Student: How does an antibody grip a helical surface that mixes greasy leucines with polar side chains and a short, glycine-containing loop? The target is a Basidiomycota actin-related protein 2/3 complex subunit 5.

Target: MSDNFRSIDIDQFDEDVLDESELIEQDPRSAAEVLSIAKQKAGQVRGFIGQGDTLSALSLVLQEPPYNSDAEEAKLATLQLLLDILNSTRATEITPTLKSLDLLQRDTLMKFLYKGLGKPELGASAVLLNWHEKVSLIRGSFPAS

Starting Fv: VH: QVQLVQSGAEVKKPGESVKVSCKASGYTFYVSATHWVRQAPGQGLEWMGWILLSLRMRQYNEKFKGRVTITADKSTSTAYMELSSLRSEDTAVYYCARQTLAFDYWGQGTTVTVSS VL: DIQMTQSPSSLSASVGDRVTITCKASQNIRKNLAWYQQKPGKAPKLLISSASSLESGVPSRFSGSGSGTDFTLTISSLQPEDFATYFCQQVSYPPYTFGQGTKVEIK

Tutor: It has to cover nonpolar patches while giving buried polar groups hydrogen-bond partners. All structures and binding verdicts here come from computation, not measurement. Antibody residues are marked heavy or light and numbered sequentially along each chain; unmarked residues are the target's.

Student: What does heavy T28N/light P94L do?

Tutor: Predicted binding is improved, so this mutant becomes the parent. Heavy Asn28 in CDR-H1 rests against Leu137, as threonine does. In CDR-L3, light Leu94 keeps proline's contact with Pro120 and also reaches Ser125. The pose shifts, trading some hydrogen bonds for others, including a new backbone link between light Ser92 and Ala124. Leucine's reach may help, but the changes come together.

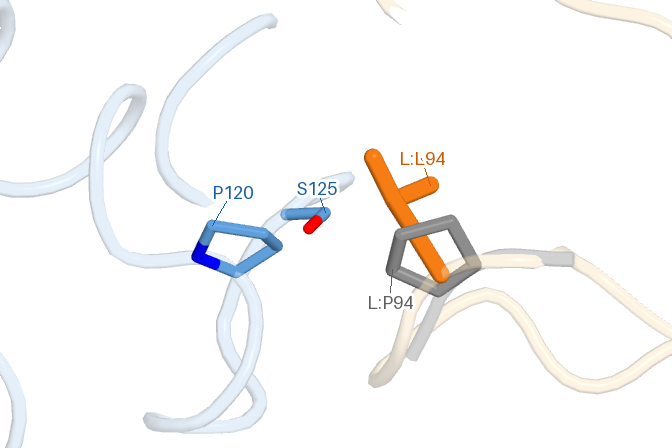
Light P94L beside Pro120 and Ser125, with the old side chain gray, the new one orange and target residues blue. Each close-up shows one of several predicted models, with close polar atoms joined by dashes; the text follows the consensus of the predictions, so the two can differ.

Student: And heavy L53N/light R30N?

Tutor: It comes out behind in the prediction. Heavy Leu53 in CDR-H2 touches Ile8, while asparagine finds no lasting partner. In CDR-L1, light Arg30 lies against Asn87, which the shorter asparagine only grazes. The antibody also shifts, so the cause is uncertain. The parent stays.

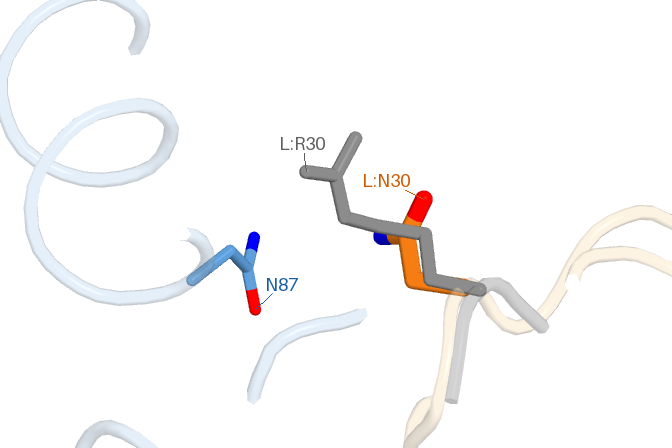
Light R30N near Asn87.

Student: What about heavy Y30P/L55F?

Tutor: Predicted binding is essentially unchanged, and neither change is kept. Heavy Phe55 extends leucine's contacts with Tyr114 and His132 to Met110, Leu113 and Leu117. Heavy Pro30, however, gives up tyrosine's contact with Phe142. The broader nonpolar coverage brings no net gain.

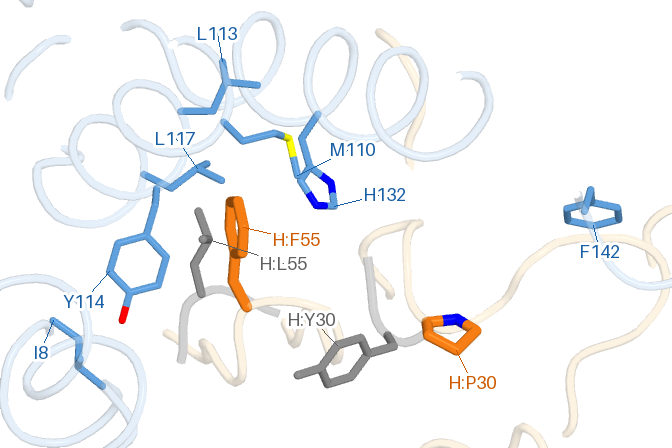
Heavy Y30P/L55F with Met110, Leu113, Tyr114, Leu117, His132 and Phe142.

Student: How does heavy Q59V/light L94K fare?

Tutor: Predicted affinity falls sharply. Light Lys94 loses leucine's hold on Pro120 and Ser125, and heavy Val59 loses glutamine's faint touch on Leu117 and Pro120. The pose moves, breaking the backbone bond from light Ser92 to Ser125. A charged side chain probably suits the proline ring poorly, though it isn't tested alone.

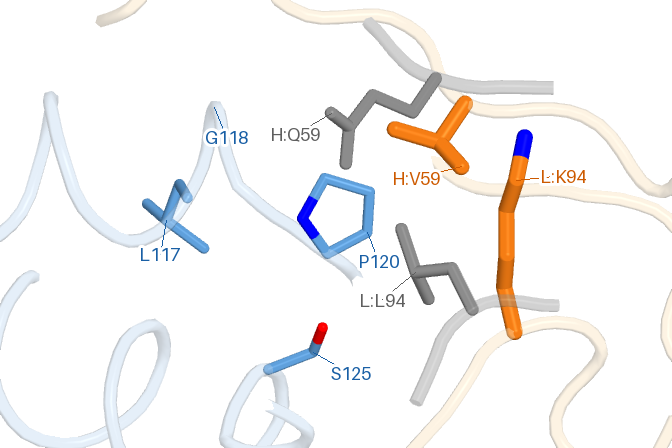
Heavy Q59V/light L94K around Leu117, Pro120 and Ser125.

Student: What happens with light S92T/Y96R?

Tutor: Predicted binding is greatly reduced. In the parent, light Ser92 hydrogen-bonds along Gly123, Ala124 and Ser125, while light Tyr96 lies on Ser125 and bonds to the Ala126 backbone. The mutant cannot be placed reliably, so its contacts are unknown. Added branching or a buried charge might disrupt this close fit.

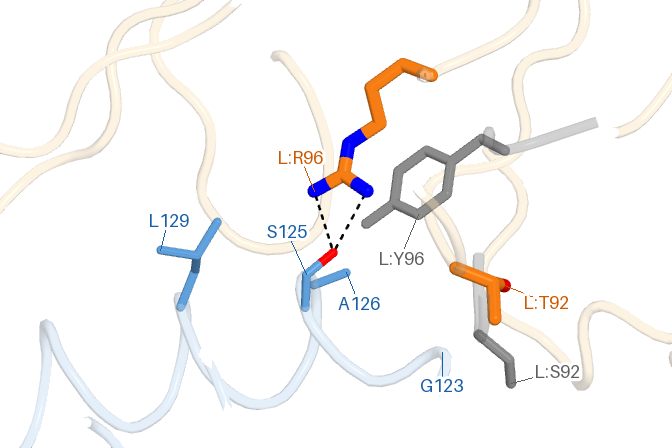
Light S92T/Y96R with Gly123, Ser125, Ala126 and Leu129.

Student: And heavy V31K/L53F?

Tutor: This falls far behind the parent in the prediction. Heavy Val31 in CDR-H1 covers Ser136 and Leu137; lysine bonds to the Ser136 backbone but leaves Leu137. Heavy Phe53 loses leucine's contact with Ile8, and as the pose shifts, heavy Asn28 leaves Leu137 too. A hydrogen bond seems poor compensation for that nonpolar packing.

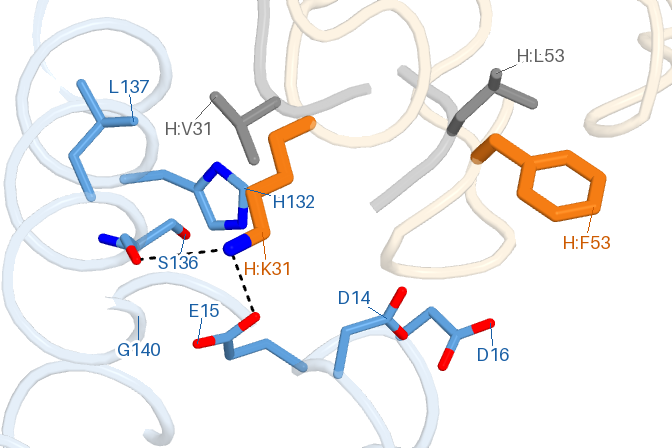
Heavy V31K/L53F with His132, Ser136 and Leu137.

Student: What comes of heavy L52I/T100V?

Tutor: There is a large decrease in predicted affinity. Heavy Leu52 sits against His132, whereas isoleucine meets Leu129 instead. In CDR-H3, heavy Thr100 skims Ala126, Asn130 and Glu133, and valine also brushes Leu129 and Lys134. Losing the histidine contact or placing a methyl among polar groups could hurt, but the contacts hardly explain so large a drop.

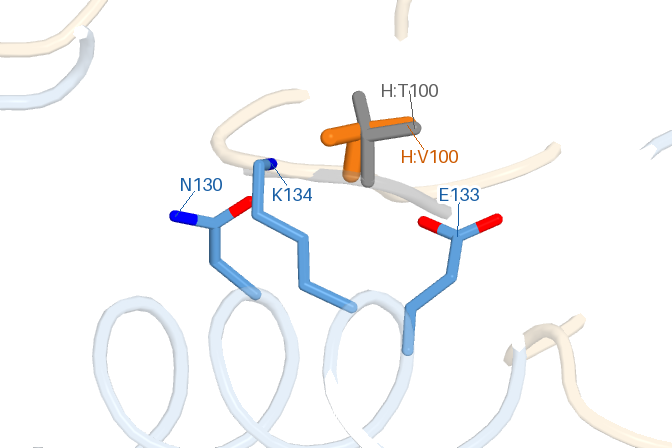
Heavy T100V near Asn130, Glu133 and Lys134.

Student: How about heavy T100G/light S92N?

Tutor: Predicted affinity rises, and both changes enter the parent. Light Asn92 retains serine's backbone bonds to Ala124 and Ser125, but its side chain lies against Gly123 and bonds to the Ala124 backbone, where serine's bonds to Gly123. Heavy Gly100 drops threonine's marginal contact with Glu133, and light Asn32 gains a hydrogen bond to Asn87. The amide may suit the loop's exposed backbone, or glycine may make room.

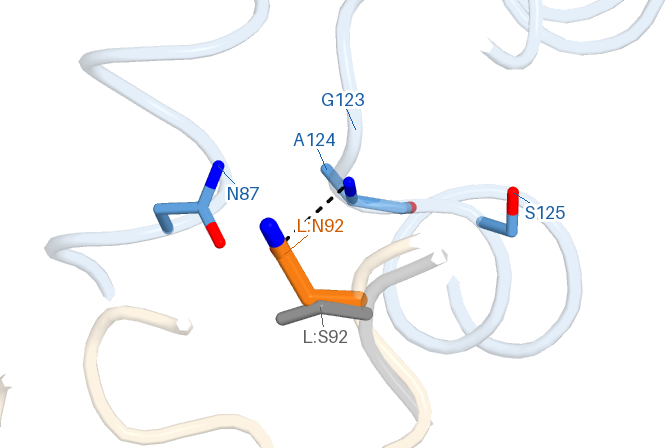
Light S92N with Asn87, Gly123, Ala124 and Ser125.

Student: What does light N32G/Y93L give?

Tutor: A steep fall in predicted affinity. Light Gly32 has no side chain to maintain asparagine's bond to Asn87. Light Tyr93 spans Glu121 and Gly123, but leucine keeps only Glu121, and the pose moves. A flat ring may cover glycine better, although either loss could matter.

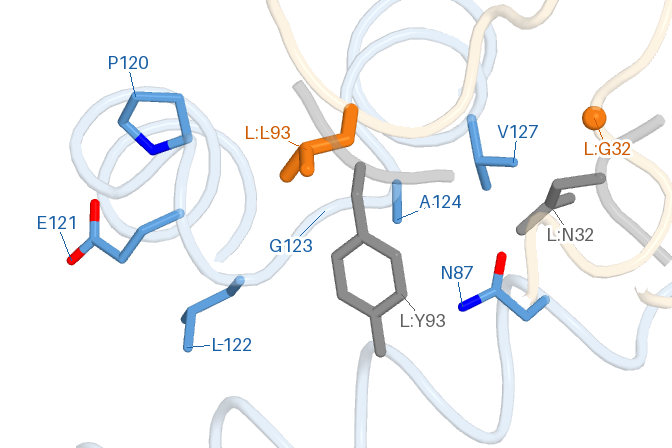
Light N32G/Y93L with Asn87, Glu121 and Gly123.

Student: And heavy Y30L/Q99P?

Tutor: Predicted binding stays about level, so the parent stands. Neither tyrosine nor leucine at heavy 30 has a steady contact here. Heavy Gln99 lies against Ala126 and Leu129, while proline merely grazes Glu133. That glutamate swaps its hydrogen bond with heavy Ser32 for a salt bridge with heavy Arg98, which may offset the loss.

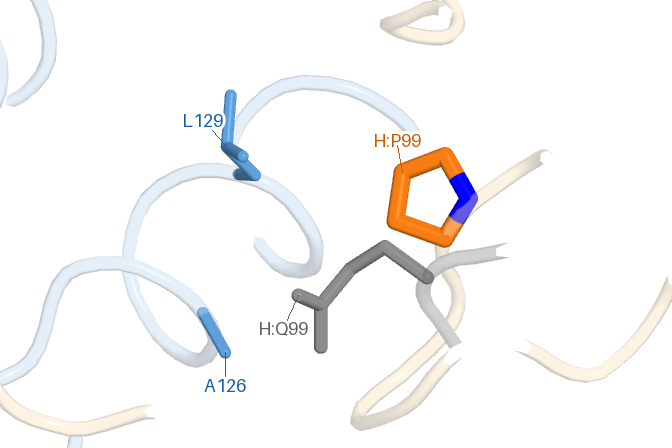
Heavy Q99P beside Ala126 and Leu129.

Student: What about heavy L55N/light V91Y?

Tutor: Predicted binding is much reduced. Heavy Asn55 keeps leucine's contact with Tyr114 but loses His132. Light Tyr91 still touches Ala126, yet lacks valine's backbone bond to it. The antibody shifts, losing contacts at Asn87, Leu129 and Leu137. Plausibly asparagine is too polar for its patch, or tyrosine too bulky for a close approach.

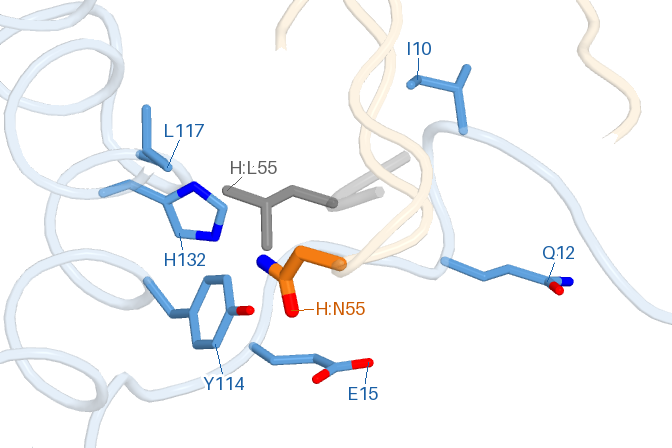
Heavy L55N with Tyr114, Leu117 and His132.

Student: How does heavy L52P/M57Y do?

Tutor: It comes out far behind in the prediction. Heavy Pro52 loses leucine's contact with His132, and heavy Tyr57 loses methionine's with Tyr114 and Leu117. The pose changes, and heavy Ser54 no longer bonds to His132. Proline may distort CDR-H2, and a rigid ring may not fit where flexible methionine does.

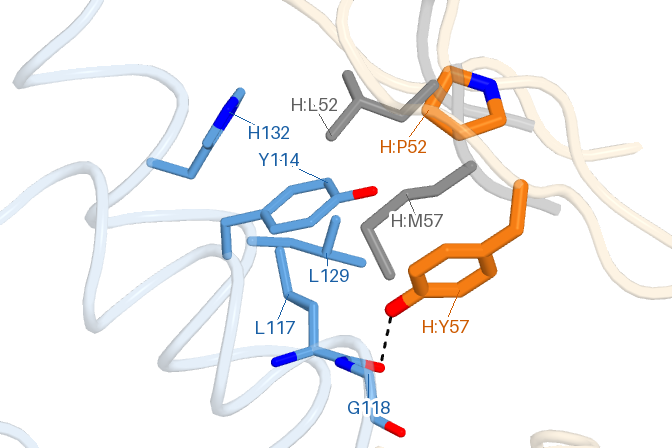
Heavy L52P/M57Y with Tyr114, Leu117, Leu129 and His132.

Student: And heavy L53V/L55F?

Tutor: Predicted affinity barely moves, and the parent is retained. Heavy 53 now has no stable contact as either leucine or valine. Heavy Phe55 again adds Met110, Leu113 and Leu117, while the pose shifts and light Leu94 leaves Ser125. In both pairings, phenylalanine appears tolerated without clear benefit.

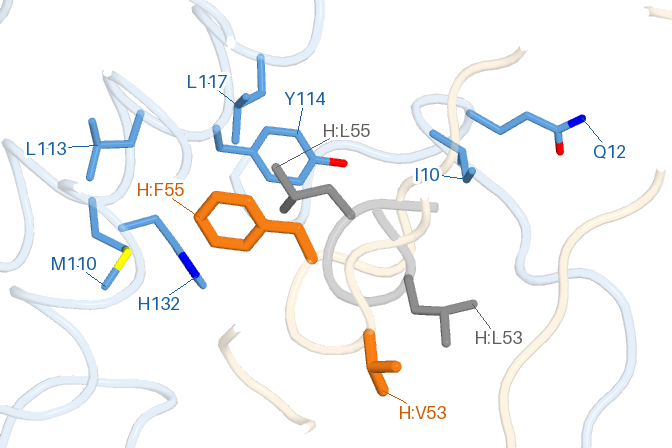
Heavy L53V/L55F with Met110, Leu113, Tyr114, Leu117 and His132.

Student: What happens with light R30Y/Y96F?

Tutor: Predicted affinity increases, and this becomes the parent. Light Phe96 stays against Ser125 and Ala126 without tyrosine's hydrogen bond to the Ala126 backbone. Light Tyr30 only brushes Asn87, where arginine makes firmer contact, and the pose shifts. These losses don't explain the gain, but they suggest that neither interaction is essential.

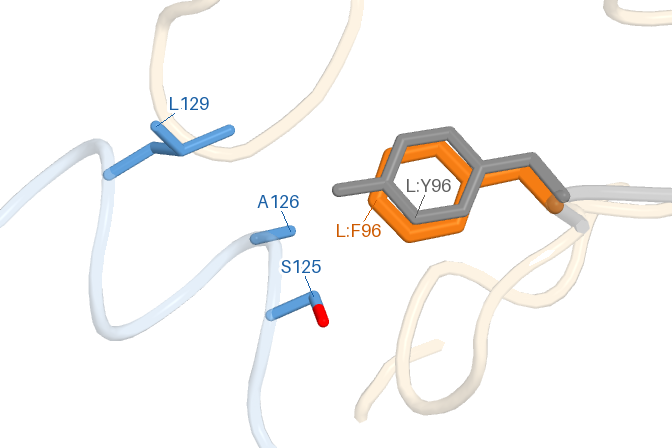
Light Y96F with Ser125, Ala126 and Leu129.

Student: Which design is best overall?

Tutor: That one, with heavy T28N/T100G and light R30Y/S92N/P94L/Y96F. Its predicted binding is far better than the start's, and its interface is modelled with confidence.

Final Fv: VH: QVQLVQSGAEVKKPGESVKVSCKASGYNFYVSATHWVRQAPGQGLEWMGWILLSLRMRQYNEKFKGRVTITADKSTSTAYMELSSLRSEDTAVYYCARQGLAFDYWGQGTTVTVSS VL: DIQMTQSPSSLSASVGDRVTITCKASQNIYKNLAWYQQKPGKAPKLLISSASSLESGVPSRFSGSGSGTDFTLTISSLQPEDFATYFCQQVNYLPFTFGQGTKVEIK

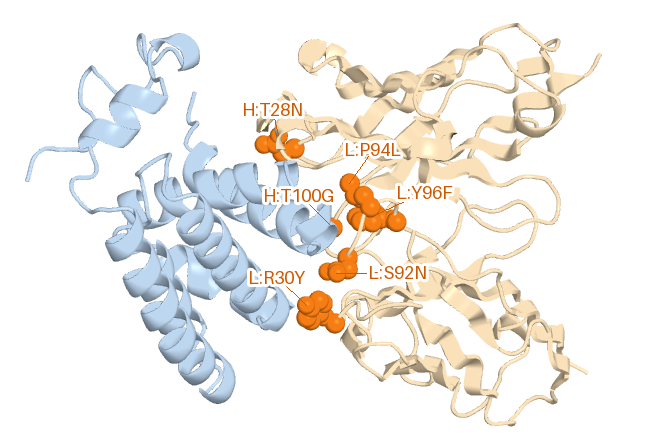
The final complex, with the target pale blue, the antibody pale orange and changed side chains as orange spheres.

Student: So what does this target want?

Tutor: The predictions favor a CDR-L3 that lies close along Gly123 to Ala126. Light Val91 and Asn92 supply backbone hydrogen bonds, light Tyr93 covers Gly123, light Leu94 meets Pro120, and an aromatic ring at light 96 rests on Ser125 and Ala126. Nearby, light Asn32 offers an amide to Asn87.

On the helices, they favor nonpolar heavy-chain packing: heavy Val31 on Leu137, heavy Ala33 and Trp50 on Leu129, heavy Leu52 and Leu55 on His132, and heavy Met57 on Tyr114 and Leu117. Heavy Ser32 and Ser54 add hydrogen bonds to Glu133 and His132, and glycine fits at heavy 100.

The mutants predicted to fare worst warn against positive charge at heavy 31 or light 94 and 96, bulk at light 91, replacing heavy Leu52, and stripping light 32 of its side chain. Because changes come in pairs, each warning remains an inference.